Client: The target is an HTH araC/xylS-type domain-containing protein from Paenibacillus flagellatus, with this sequence: MHLLVQELRPSAHRPSVADVFEAVKTHLEQEFAQDVKVRDLADKFAISATYLRRLFLQRLGMTPKHYLQQVRNEHACRYLTYTGMSMKDVARACGYADEFHFSKAFRRMNGRSPSDYRLHASAARSERMITAPTSGGPA

The starting design is a 71-residue minibinder: SPSEAERARENRLMLTYIVRQHGKSFSPEQRAIIRRGGRQGRMSPELVDALFQAADEDNDEEFERLLRESQ

Where do they meet?

Consultant: The site is largely helical, with adjoining loops. The binder's first helix lies across an aromatic patch that includes target Phe32, His75, Tyr79 and Tyr82. Its second helix faces the oppositely charged target residues Asp89 and Arg92. All structures and outcomes here are computed, not measured, so real binding may differ.

Client: What does Q30R do to the binder?

Consultant: It is predicted to destabilize the complex severely. Binder Gln30, in the second helix, hydrogen bonds to target Gln34 and the backbone of target Ala33 and Arg92. With arginine, the model finds no reliable binding arrangement. A longer, positive side chain probably fits poorly into that network.

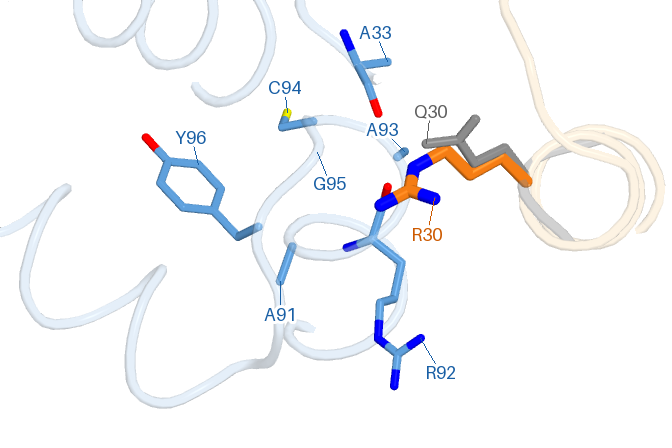
Q30R overlaid on the parent's pose near target Ala33, Arg92 and Gly95, with the old side chain gray, the new one orange and target residues blue. Throughout, dashed lines are the polar contacts of just the one model drawn; the description keeps to bonds found in a majority of the models.

Client: What about Y17D/I18F?

Consultant: Predicted affinity decreases sharply. In the first helix, binder Tyr17 only grazes target Arg78, and Ile18 grazes target His75 and Tyr79. The variant cannot be placed with confidence. Such light contacts do not explain the loss, and either substitution could be responsible.

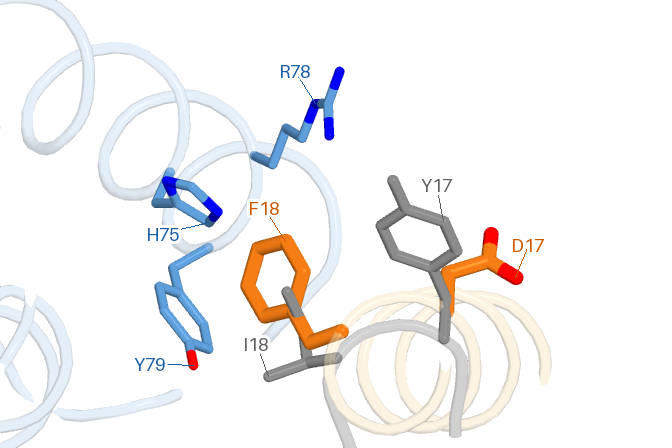
Y17D/I18F with target His75, Arg78 and Tyr79.

Client: And Q30V?

Consultant: This is computed to be highly unfavorable, with no dependable pose. Valine cannot make the side-chain hydrogen bonds of binder Gln30. Taken with the arginine result, that suggests the position needs both glutamine's reach and its neutral amide.

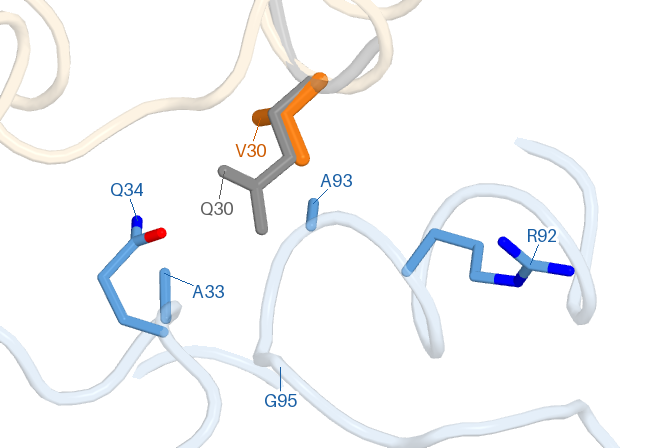
Q30V overlaid on the parent's pose near target Ala33, Gln34 and Arg92.

Client: How does Y17V/S27T fare?

Consultant: The pair is predicted to be very damaging. Binder Val17 keeps no consistent contact where tyrosine brushed target Arg78. In the loop between the helices, Thr27 skims target Gln34 just as serine did. These small changes leave the size of the effect unexplained.

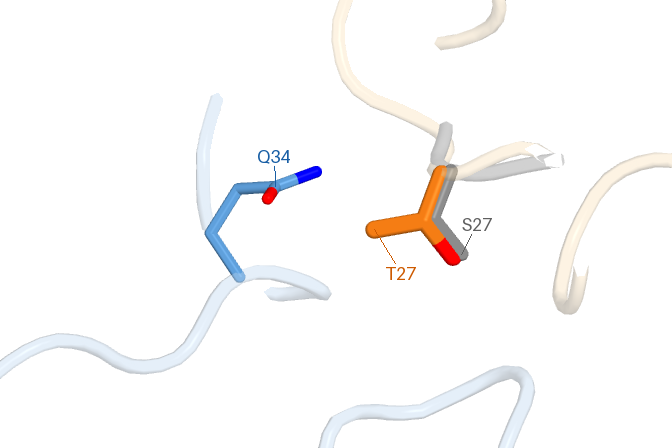
S27T beside target Gln34.

Client: What happens with I33V/R36L?

Consultant: Predicted affinity decreases steeply. In the second helix, binder Ile33 rests against target Asp89 and Arg92, while Arg36 forms a salt bridge with Asp89. The variant has no trustworthy pose. Leucine cannot supply that bridge, though this pair does not separate the two substitutions.

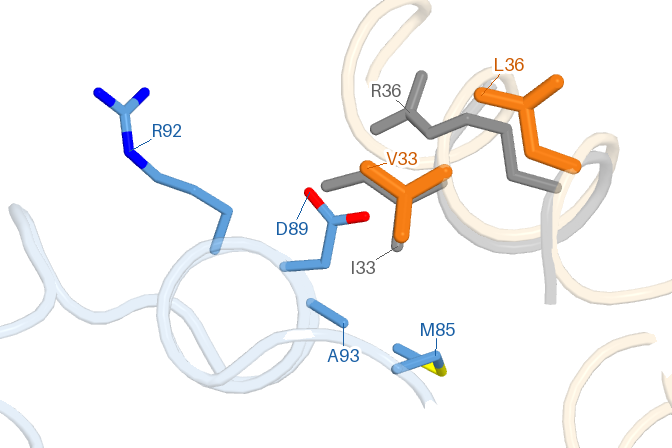
I33V/R36L overlaid on the parent's pose near target Met85, Asp89 and Arg92.

Client: What is the effect of E29Q?

Consultant: It is predicted to destabilize the complex greatly. Binder Glu29, early in the second helix, forms a salt bridge with target Arg92, and with glutamine the binding arrangement becomes uncertain. The two side chains are almost the same size, so the missing negative charge is the likely cause.

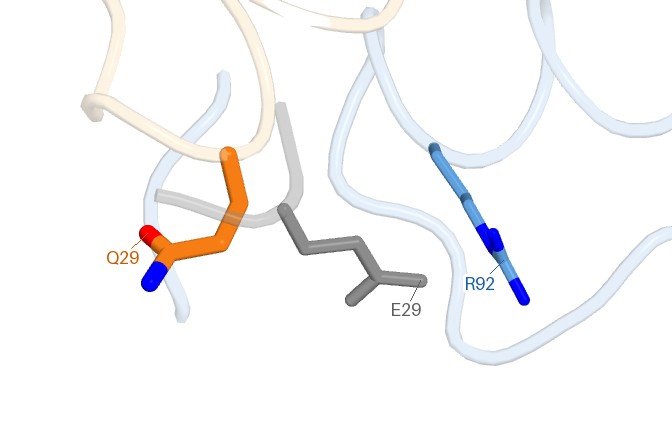
E29Q beside target Arg92.

Client: And R36L by itself?

Consultant: Alone it is computed to be strongly unfavorable, again without a reliable pose. Leucine offers target Asp89 no charged partner, which probably explains the loss. This substitution is enough to account for the I33V/R36L result, so that pair says little about Val33.

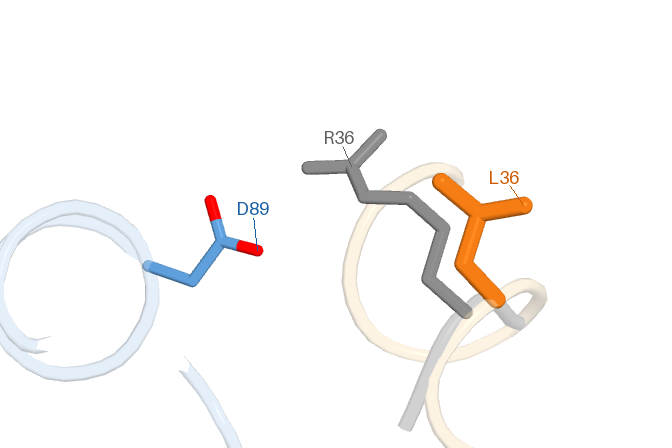
R36L overlaid on the parent's pose near target Asp89.

Client: How about H22F/I33L?

Consultant: Predicted affinity decreases by a wide margin. Binder His22, late in the first helix, sits against target Phe32 and His75, and Ile33 against target Asp89 and Arg92. No convincing placement emerges for the variant. Phenylalanine lacks histidine's polar nitrogens and leucine branches differently from isoleucine, and either change might matter.

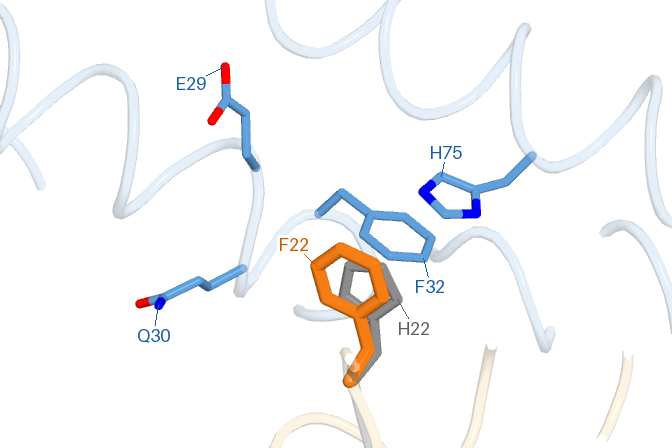
H22F overlaid on the parent's pose near target Gln30, Phe32 and His75.

Client: What does E10L do?

Consultant: It is predicted to be tolerated, with essentially no change. Binder Glu10, in the first helix, leans on target Tyr82 and forms a salt bridge with target Arg125. Leucine gives up the bridge but lies against Tyr82, Arg125 and target Met129, so nonpolar contact may compensate. With no gain, the starting design remains the parent sequence.

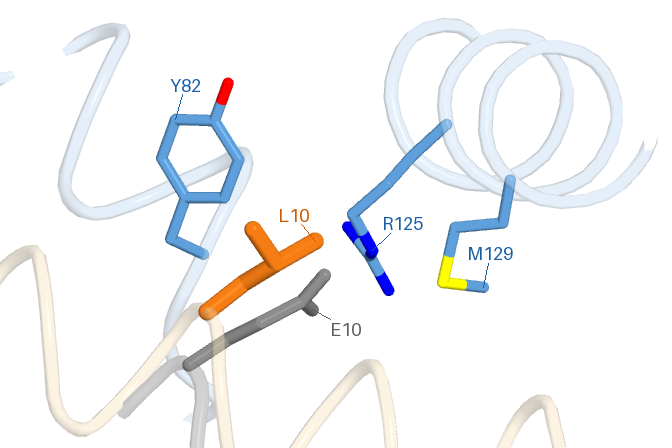
E10L with target Tyr82, Arg125 and Met129.

Client: And R7M/Y17F?

Consultant: Together they are predicted to be highly damaging, leaving no credible pose. In the first helix, binder Arg7 makes only glancing contact with target Arg125, as Tyr17 does with target Arg78, so the contacts offer no explanation. Every variant replacing Tyr17 has fared badly, but each also carries another substitution.

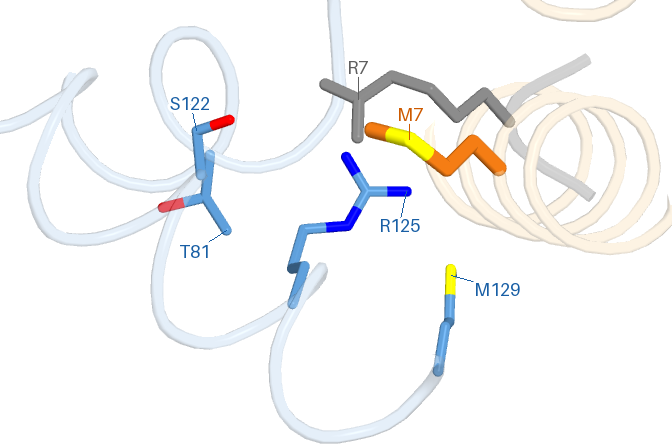
R7M with target Thr81, Ser122, Arg125 and Met129.

Client: What about E29V?

Consultant: Predicted affinity decreases drastically, and the binder cannot be positioned reliably. Valine removes the salt bridge from binder Glu29 to target Arg92. As with glutamine, the result points to a need for negative charge here.

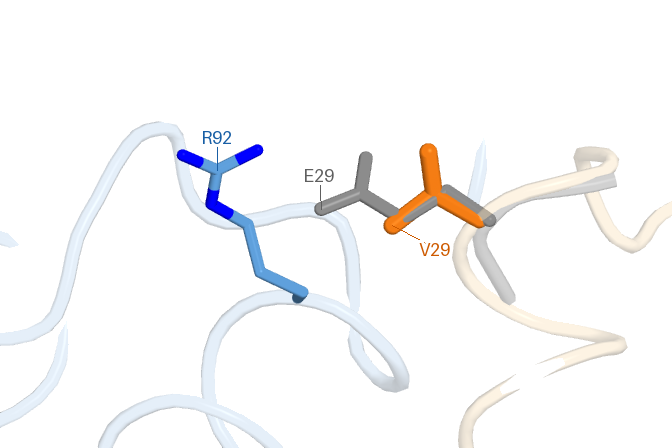
E29V overlaid on the parent's pose near target Arg92.

Client: How does I33A turn out?

Consultant: It is predicted to stabilize the complex. Binder Ile33 lay against target Asp89 and Arg92, whereas alanine touches only Asp89. In the first helix, binder Asn11 and Met14 gain contact with target Thr83, and Asn11 now hydrogen bonds to the backbone of target Tyr82 through its own backbone instead of its side chain. Less nonpolar bulk beside the charged pair may let both helices settle better. This variant becomes the parent sequence.

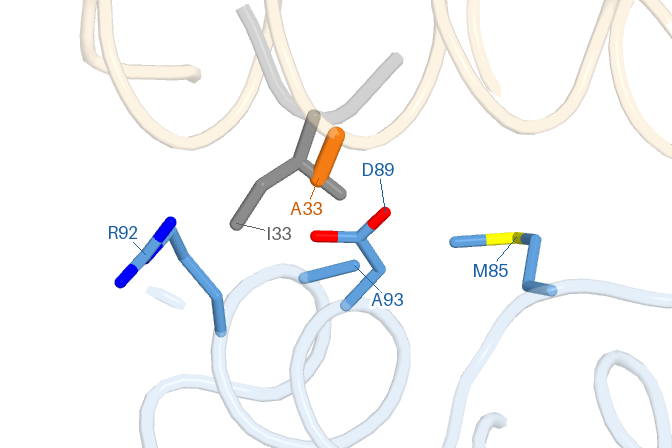
I33A with target Met85, Asp89, Arg92 and Ala93.

Client: With Ala33 in place, what does E29R do?

Consultant: It is computed to be very unfavorable. In this parent, binder Glu29 rests against target Arg92. Arginine instead forms a salt bridge with target Asp89 and comes close to the like-charged target Lys88. The binder shifts: its Gln30 and Ala33 gain contact with target Met85, while its Asn11 and Met14 leave target Thr83. The new bridge apparently cannot offset the repulsion and displacement.

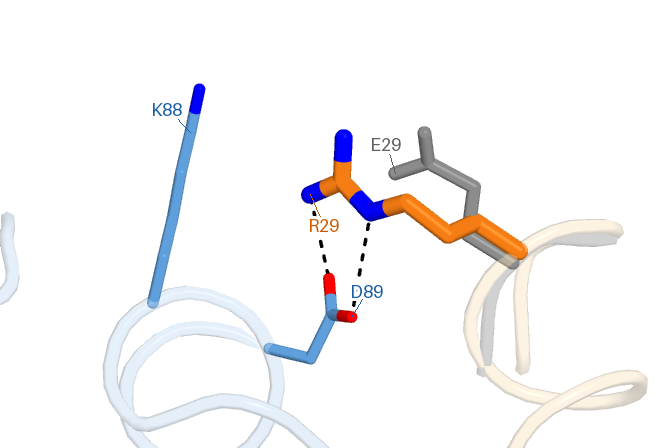
E29R near target Lys88 and Asp89, with the parent binder laid onto the new pose.

Client: And R36V?

Consultant: This is predicted to destabilize the complex substantially. Binder Arg36 bridges to target Asp89, despite lying near the positive target Arg92, while valine makes no lasting contact. The pose moves, and binder Phe26 gains contact with target Tyr79, but Glu10 loses its bridge to target Arg125 and Asn11 leaves target Thr83. As the leucine variant also suggests, Arg36 seems to hold the binder in position.

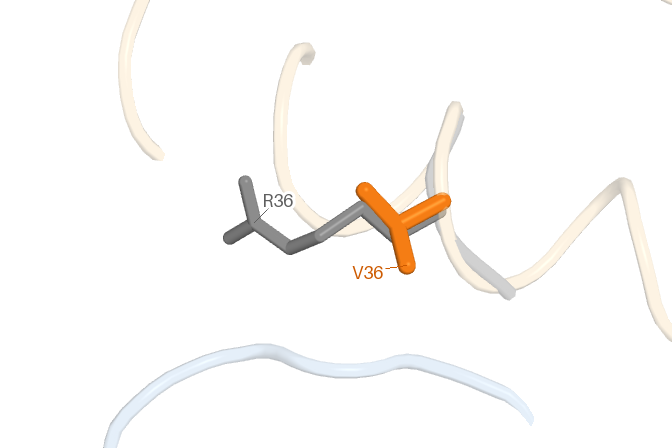
R36V, with the parent binder laid onto the new pose.

Client: What does P2E change?

Consultant: Predicted affinity stays about the same. Binder Pro2, in the N-terminal loop, touches target Ser126, whereas glutamate has no persistent contact. Elsewhere, binder Ala33 picks up contact with target Arg92. The proline's contact looks dispensable, but nothing is gained overall, so the parent sequence is unchanged.

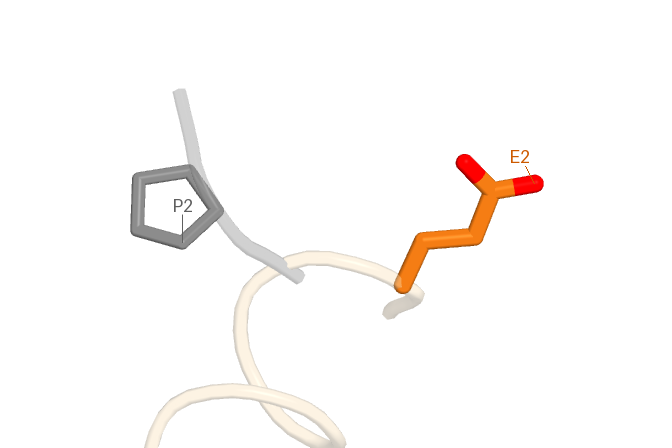
P2E, with the parent binder laid onto the new pose.

Client: How does R7Q/I34W fare?

Consultant: It is predicted to be severely damaging. In this parent, binder Arg7 sits near the like-charged target Arg125, and Ile34, in the second helix, lies against target Tyr79. The variant has no well-defined pose. Glutamine should ease the repulsion, so crowding by tryptophan is a plausible cause, although neither substitution is tested alone.

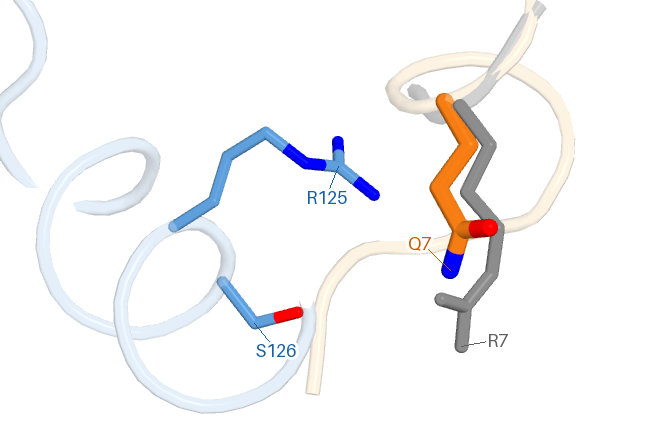
R7Q overlaid on the parent's pose near target Arg125 and Ser126.

Client: What about E29L/R36Y?

Consultant: Predicted affinity decreases heavily, with no reliable placement. The pair removes binder Glu29 from beside target Arg92 and the Arg36 bridge to target Asp89. Their shares cannot be separated, but the result agrees with the single substitutions at both positions.

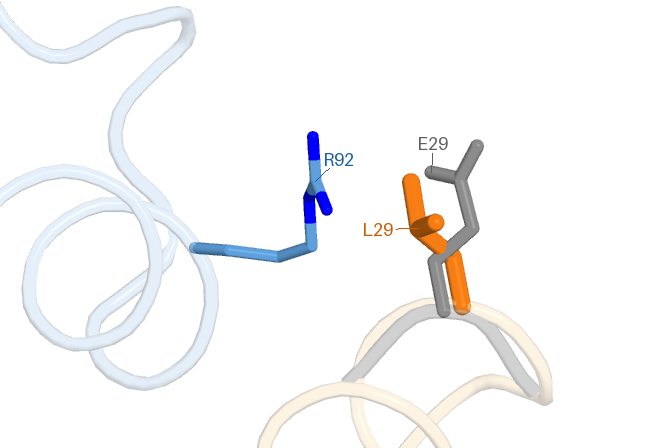
E29L overlaid on the parent's pose near target Arg92.

Client: And M14F/I34L?

Consultant: This pair is predicted to be advantageous. In the parent's first helix, Met14 contacts target Arg78, Tyr82 and Thr83, and phenylalanine keeps these while adding target Tyr79. Binder Leu34 only brushes target Tyr79, Met85 and Ala93, where isoleucine pressed against Tyr79. Binder Ser25 gains a hydrogen bond to target Gln34, and Arg7 is no longer close to target Arg125, though Asn11 loses its backbone bond to target Tyr82. An aromatic ring plausibly suits the tyrosine patch, but neither substitution can take the credit alone. Both are kept.

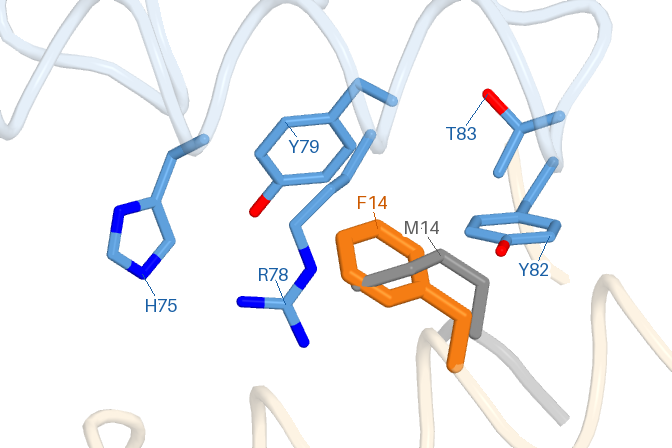
M14F with target His75, Arg78, Tyr79, Tyr82 and Thr83.

Client: Which design is best overall?

Consultant: The one carrying M14F/I33A/I34L. Its predicted affinity exceeds that of the starting design, and its interface is modelled with confidence. Its sequence is: SPSEAERARENRLFLTYIVRQHGKSFSPEQRAALRRGGRQGRMSPELVDALFQAADEDNDEEFERLLRESQ

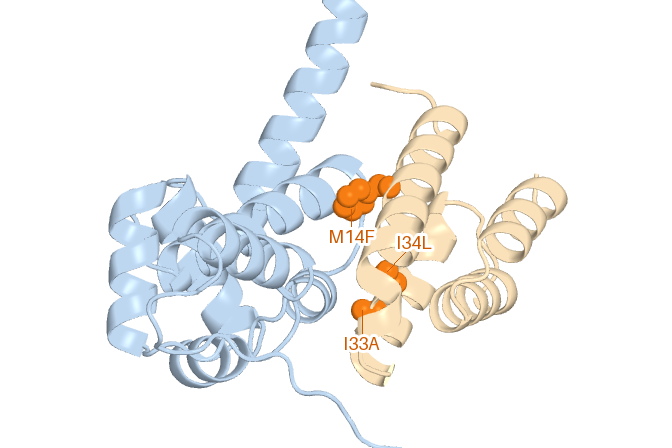
The whole final complex, with the target pale blue, the binder pale orange and side chains that differ from the start as orange spheres.

Client: So what does this target want from a binder?

Consultant: The predictions favor precise polar chemistry on the second helix: negative Glu29 beside target Arg92, positive Arg36 paired with target Asp89, and the Gln30 amide bonding to the backbone of target Ala33 and Arg92. Among them, a small alanine at position 33 is preferred to isoleucine.

On the first helix, they favor nonpolar cover for the patch around target Tyr79, Tyr82 and Thr83, supplied by binder Phe14 and Leu15, with Phe14 supported only in combination with Leu34. Binder His22 and Ser25 add hydrogen bonds to target Gln30 and Gln34, respectively, though neither is tested alone. Position 10 accepts glutamate or leucine, and position 2 proline or glutamate.

The predictions argue most clearly against neutralizing or reversing the charge at binder position 29, putting a nonpolar residue at 36, or replacing Gln30. Changing Tyr17 or placing tryptophan at 34 also looks risky, but that evidence comes only from paired substitutions.